Biochemist: The target is a GrpB family protein from the Terrabacteria group: MSEIDNTHAKVPEAVGRVTTEEQLQAVTVGERKPLNGSVTIADYDPAWPELFEREAEKIRAVLGERIVLLEHVGSTSVPGLAAKPILDILLVVPSSADEAAYVSALEGAGYVLRIREPEWHEHRMLKGDNPAVNLHVFSPGSPEVERMLLFRDWIRRNESDRLVYEHTKRELARKTWKYTQNYADAKTLVVEEILARAVKEA

The starting binder is a nanobody, with residues numbered sequentially along the chain: QVQLVESGGGLVQPGGSLRLSCAASGFIVLVNEMTWVRQAPGKGPEWIAVIWLLGPYNRTDSTKGRFTISRDNAKNTLYLQMTSLKPEDTALYYCAKIGSSPDGRSYRGPGTQVTVSS

Backbone model:
Amino acid sequence: MSEIDNTHAKVPEAVGRVTTEEQLQAVTVGERKPLNGSVTIADYDPAWPELFEREAEKIRAVLGERIVLLEHVGSTSVPGLAAKPILDILLVVPSSADEAAYVSALEGAGYVLRIREPEWHEHRMLKGDNPAVNLHVFSPGSPEVERMLLFRDWIRRNESDRLVYEHTKRELARKTWKYTQNYADAKTLVVEEILARAVKEA
Amino acid sequence: QVQLVESGGGLVQPGGSLRLSCAASGFIVLVNEMTWVRQAPGKGPEWIAVIWLLGPYNRTDSTKGRFTISRDNAKNTLYLQMTSLKPEDTALYYCAKIGSSPDGRSYRGPGTQVTVSS
């Protein structure tokens, strides 16, 4: 997993180049992990919603009234959809920039702050382990909150696009990519086409 | 393949107006975070305005009220309408597609020069 936004230089790299190591380091909190070359797509596991609920209980226990929204998002939140076995959780708090209000509490629940992006919607991301979790934190009104929920809800109800998305992920996972940028670009365009349809229906 | 091509720059008198365009291909402008950035000689880049699903918002006070970001989704094109131009607006202007964390990559175009001078 890599983060590409840079908090002090949001100027994108030149066309066609991958995100630089400097940009990734600038938004990463702590030691940045090496790239892993393989992608594993698992069949849908009906335990994923149960794992989400257990993680949600832990988060509710430490944050209480500070939670504005807590949702299972991403591919593991869609029944029947094959996915990397990593839970994506969306947490909205009154101000994601106010780390003192929630980071220490979440660390007590086993999460570790890994991404800080104040210049991109005040985004923070904490990693959980066993199960693997990407915990995304935003303030209310962030456009990314709407995007994540719109995509999830669309894929839950639209079998045709769910199958397109699943097929794309499996095809990309089977390939050995000499050109890492081609993997990212291919997945991104399919997601964009799906999201454009979802926006039109909303 | 992602491409961004800016146009509409040039020489303009103080107080004048310009409309910059950014033709995009290889991705869908509507569903991506798009921005205009300028870089004046000897200065760092300055984020001007951003547009995404919820519409536009400004990133800098120096152009507030004078510059407007917009898009035409049918043409897959981003715009920057510039009015009341000042000599300090002289810069290379480029558009950018901002990648989403954690998987996305950011891209920019080569830019279009705006020069505000008598």

Structural biologist: Every structure and effect here is computed rather than measured, from a model's assessment of the predicted interface.

Biochemist: In the binder's CDR1, V31 rests against target E192, L195 and A196. Could V31Y give a tighter hold?

Structural biologist: No, the predicted hold is looser, so the starting design remains our reference. The variant cannot be placed reliably. Tyrosine is probably too bulky for a spot where valine fits closely against a target helix.

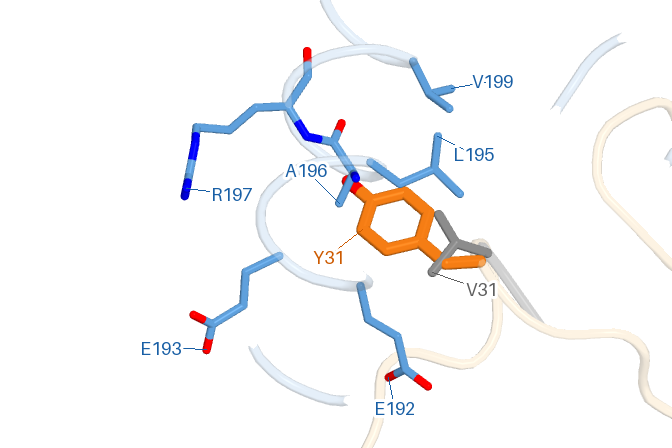
V31Y laid onto the earlier pose, with the old side chain gray, the new one orange, and target residues including E192, L195 and A196 blue. These views use one predicted model apiece and draw its polar contacts as dashes; the description keeps to bonds found in a majority of the models.

Biochemist: G104 in CDR3 only grazes target T19. With G104P, would the complex be more or less stable?

Structural biologist: Far more stable, by prediction, and this becomes the reference. Proline still only grazes T19, but the binder shifts. Its V31 backbone gains a hydrogen bond to target R147, its W52 gains one to target E146, and its S100 meets R147 as its L53 leaves that residue. Proline restricts the backbone, so it may hold the loop in a useful shape.

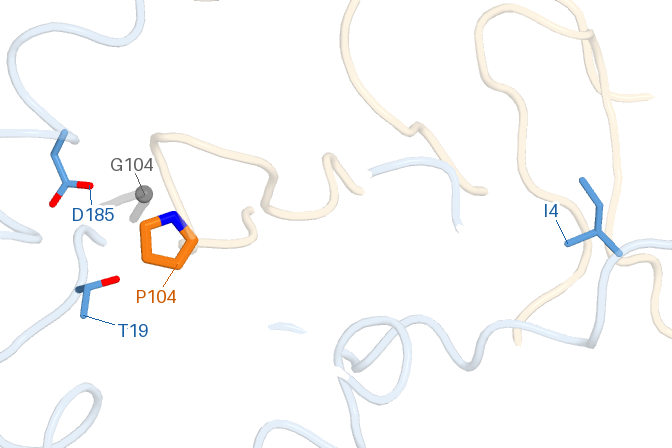
G104P with target I4, T19 and D185.

Biochemist: The backbone of G99, also in CDR3, hydrogen-bonds to target W120. Does G99D bind less well than the reference?

Structural biologist: Yes, it is predicted to bind far less well, and no dependable arrangement emerges. The loop may need glycine's small size or unusual backbone angles to approach W120.

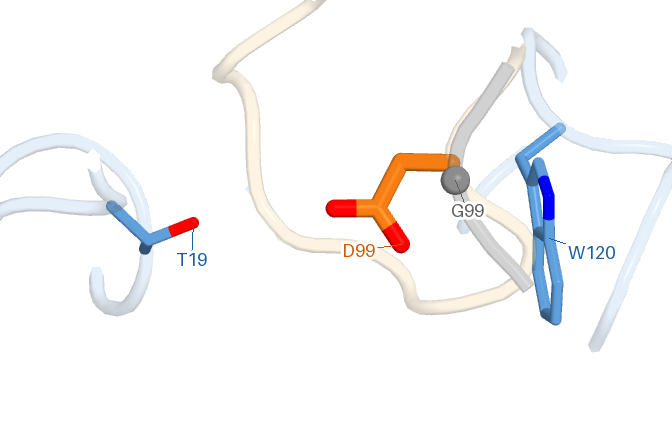
G99D laid onto the earlier pose, with target T19 and W120.

Biochemist: Binder S101 makes backbone hydrogen bonds to target E144 and R147, and its hydroxyl also bonds to E144. After S101L, does the binder attach better?

Structural biologist: No, modelled attachment is about as before, so the swap is not kept. Leucine retains the backbone bonds and touches target W120, E144 and M148. The pose moves, bringing binder P102 and P104 to target Q181 and taking binder Y57 off target P143. The added packing may just offset what is lost, including the hydroxyl's bond.

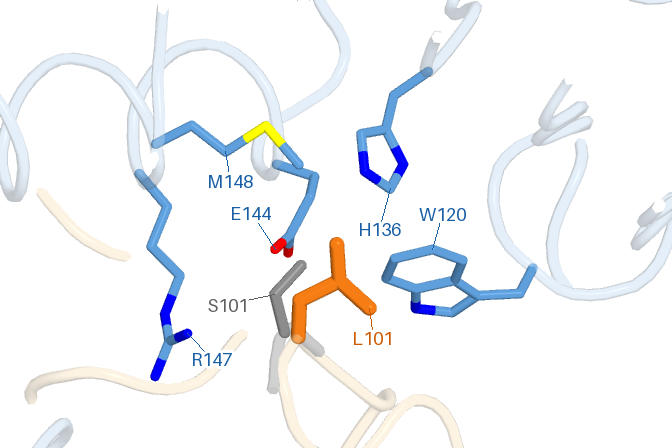
S101L with target W120, E144, R147 and M148.

Biochemist: N32 in CDR1 hydrogen-bonds to target E192. How does N32R compare with the reference in affinity?

Structural biologist: Its predicted affinity falls far short, and its placement is uncertain. Arginine might seem a natural partner for glutamate, but it is probably too long to reproduce asparagine's close hydrogen bond.

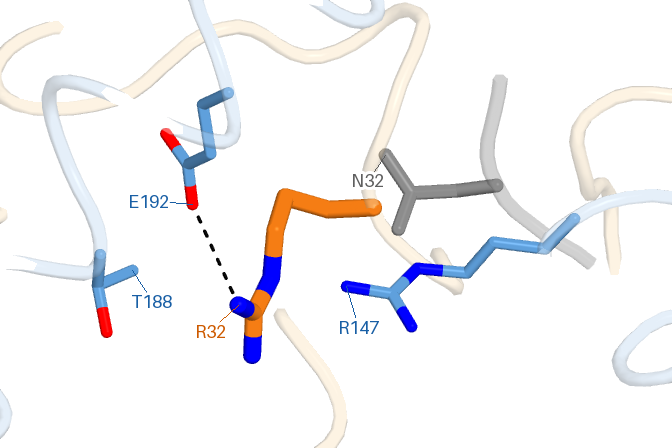
N32R with target R147, T188 and E192.

Biochemist: W52 in CDR2 lies against target P143 and R147, hydrogen-bonding to E146 and the P143 backbone. Could W52H tighten the hold?

Structural biologist: No, the computed hold stays similar, and tryptophan stays. Histidine keeps only the packing against P143. As the pose adjusts, binder L53 trades target E146 and V199 for R147, and binder Y57 leaves P143. The large ring seems dispensable, though the contacts don't explain why those losses cost so little.

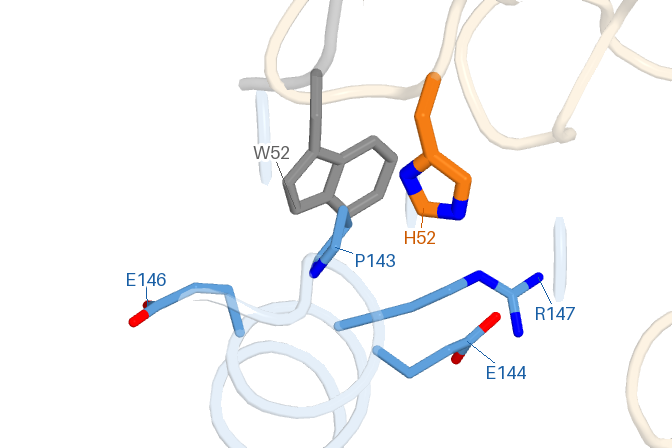
W52H with target P143, E146 and R147.

Biochemist: L30 in CDR1 touches target V199. Would L30W make the complex more or less stable?

Structural biologist: Much less stable in the prediction, with no trustworthy pose to inspect. Both side chains are hydrophobic, so the likely trouble is tryptophan's size and shape.

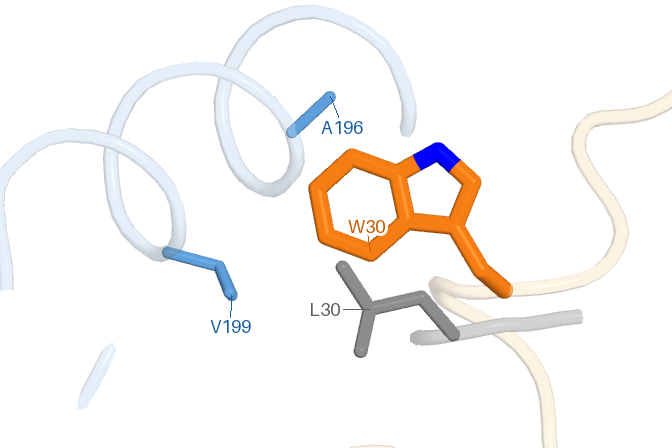
L30W with target A196 and V199.

Biochemist: L53 in CDR2 sits against target E146 and V199. Does the L53E design bind less well than the reference?

Structural biologist: Yes, it is expected to bind far less well. The model cannot settle where it sits, but glutamate would plausibly repel E146 and make a poor partner for nonpolar V199.

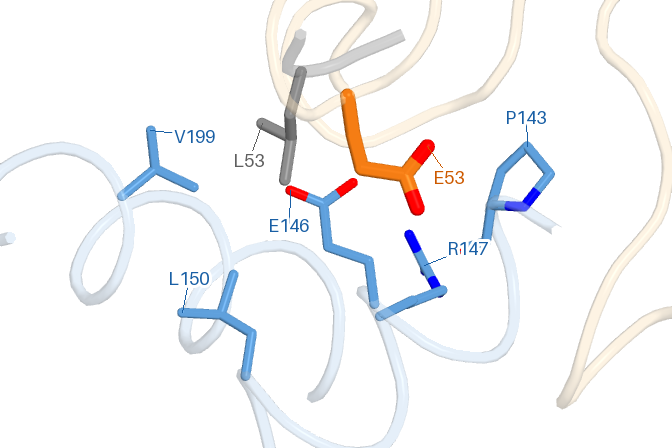
L53E laid onto the earlier pose, with target E146, R147 and V199.

Biochemist: P102 in CDR3 contacts target K187, T188 and V191. Does the binder attach better after P102F?

Structural biologist: Yes, it is predicted to attach better, and the reference now carries G104P+P102F. Phenylalanine keeps V191 and reaches target R147 and F151. Binder L53 loses target E146, and binder S101 loses its backbone bond to R147. The ring probably repays those losses by filling a largely nonpolar space between target helices.

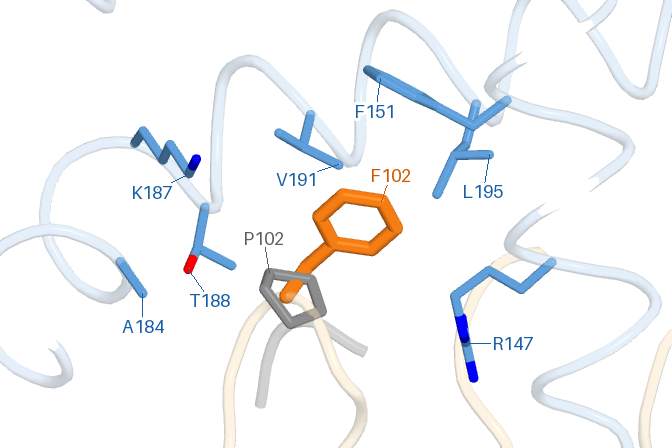
P102F with target R147, F151, K187, T188 and V191.

Biochemist: Binder D103 touches target T188 and lies near D185, another negative charge. How does D103I compare in affinity?

Structural biologist: It falls far below the reference in predicted affinity. Isoleucine instead meets target T19 and Q23 in an altered pose. Binder W52 and L53 pick up contacts, but L53 leaves target V199, and binder V31 and S100 lose their links to target R147. Despite the nearby like charge, aspartate may help keep the loop seated at T188.

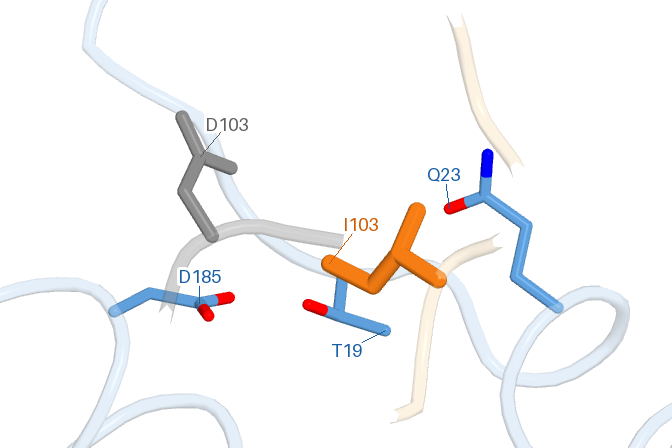
D103I with the old binder laid onto the new pose, showing target T19, Q23 and D185.

Biochemist: Binder S100 leans on target R147. Could S100D give a tighter hold?

Structural biologist: No, the modelled hold is far looser, and the binder has no convincing placement. A salt bridge looks possible on paper, but target E144 is also nearby, and aspartate may be repelled or simply crowded.

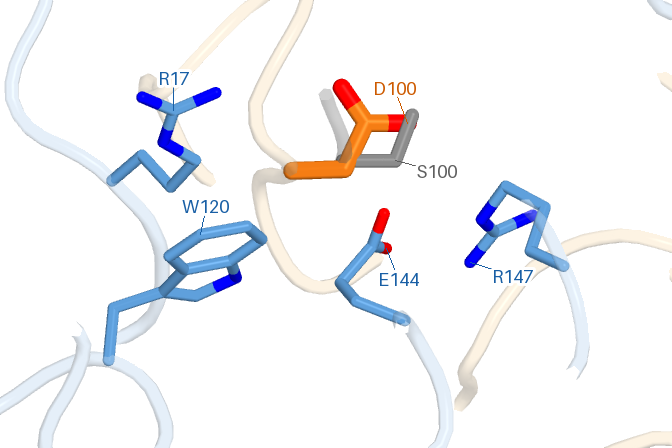
S100D laid onto the earlier pose, with target W120, E144 and R147.

Biochemist: R105 in CDR3 forms a salt bridge with target D185. With R105S, is the complex more or less stable?

Structural biologist: Less stable, the model predicts. The binder shifts, and serine hydrogen-bonds to target Q181. That neutral bond apparently cannot replace the charge pair.

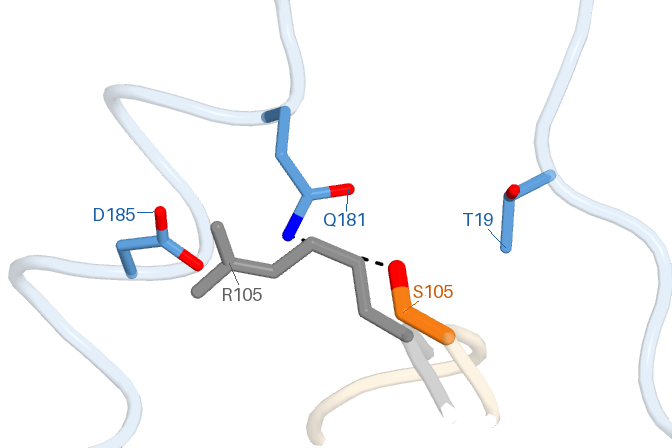
R105S with target T19, Q181 and D185.

Biochemist: With F102 beside it, binder S101 bonds to target E144 through both backbone and side chain. Does S101L on this background bind less well than the reference?

Structural biologist: No, it is predicted to bind better, and the swap joins the reference. Leucine keeps the backbone bond and nestles among target W120, H136, F138, E144 and M148. In the shifted pose, binder K97 forms a salt bridge with target E192 and binder D103 hydrogen-bonds to target T188, while binder W52 and S100 leave target R147. The same swap made little difference beside P102, so F102 probably lets leucine settle further into this aromatic-rich pocket.

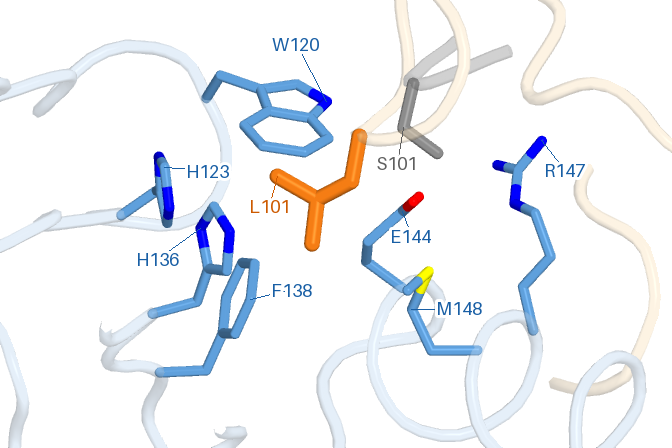
S101L with target W120, H136, F138, E144 and M148.

Biochemist: Binder R105 now touches target T19 while pairing with D185. After R105Y, does the binder attach better?

Structural biologist: No, it attaches less well in the prediction. Tyrosine only brushes target R32 and Q181. The pose changes and binder S106 gains packing and a hydrogen bond with target R17, seemingly too little to make up for the salt bridge.

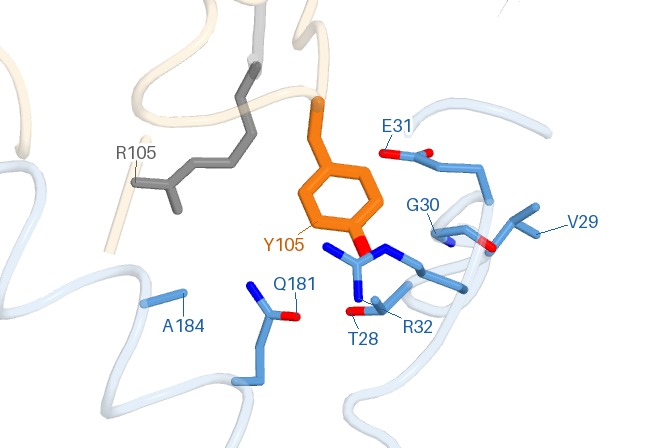
R105Y with target R32, Q181 and A184.

Biochemist: Binder L101 occupies that pocket of target W120, H136, F138, E144 and M148. How does L101I compare in affinity?

Structural biologist: It closely matches the reference in computed affinity, and leucine stays. Isoleucine keeps W120, H136, M148 and the backbone bond to E144, but no longer reaches F138. A shift returns binder S100 to target R147 and puts binder E33 near the like-charged E144. The pocket appears to accept either branched hydrophobic shape.

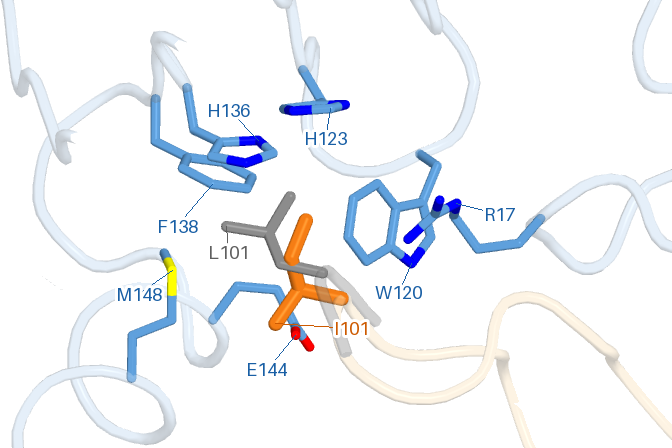
L101I with target W120, H136, F138, E144 and M148.

Biochemist: Could R105L, replacing the binder arginine that meets target T19 and D185, tighten the hold?

Structural biologist: No, a looser hold is predicted. Leucine keeps T19, and binder P104 and S106 move into contact with target R17. Serine, tyrosine and leucine all give up the D185 salt bridge and all do worse, which points to the positive charge as what matters.

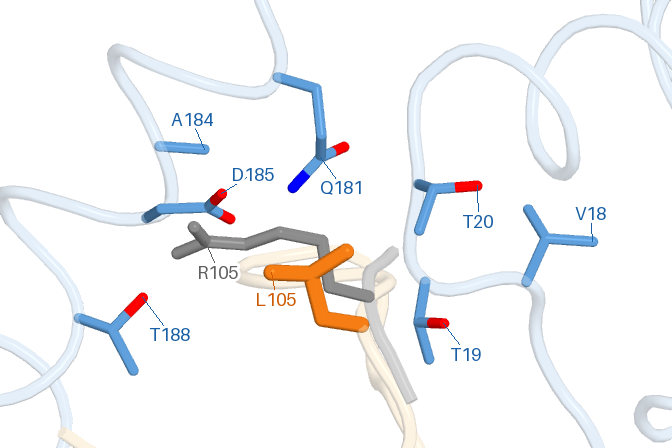
R105L with target T19, Q181 and D185.

Biochemist: Which design ranks best overall?

Structural biologist: S101L+P102F+G104P, which has a confidently modelled interface and is predicted to bind far better than the start: QVQLVESGGGLVQPGGSLRLSCAASGFIVLVNEMTWVRQAPGKGPEWIAVIWLLGPYNRTDSTKGRFTISRDNAKNTLYLQMTSLKPEDTALYYCAKIGSLFDPRSYRGPGTQVTVSS

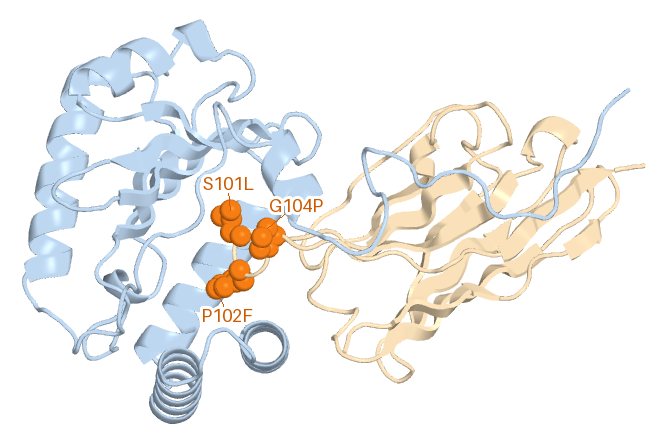
The whole final complex, with the target pale blue, the binder pale orange and the S101L+P102F+G104P side chains as orange spheres.

Biochemist: What does this target want from a binder?

Structural biologist: The predictions favor a CDR3 with adjacent hydrophobic anchors: leucine or isoleucine at 101 against target W120, H136 and M148, and phenylalanine at 102 against target R147, F151 and V191. Around them, they favor glycine at 99, serine at 100 and proline at 104, probably for fit and loop shape. Polar contacts complete the loop's grip, pairing binder K97, D103 and R105 with target E192, T188 and D185 respectively.

In the other loops, they favor modest aliphatic side chains at binder 30, 31 and 53, along the target helix from E192 to V199, and asparagine at 32 to bond with E192. Binder 52 tolerates histidine as well as tryptophan.

They disfavor bulky replacements at binder 30 to 32, acidic ones at 53, 99 and 100, isoleucine at 103, and giving up arginine at 105. A nearby opposite charge on the target is not enough to justify a charged swap.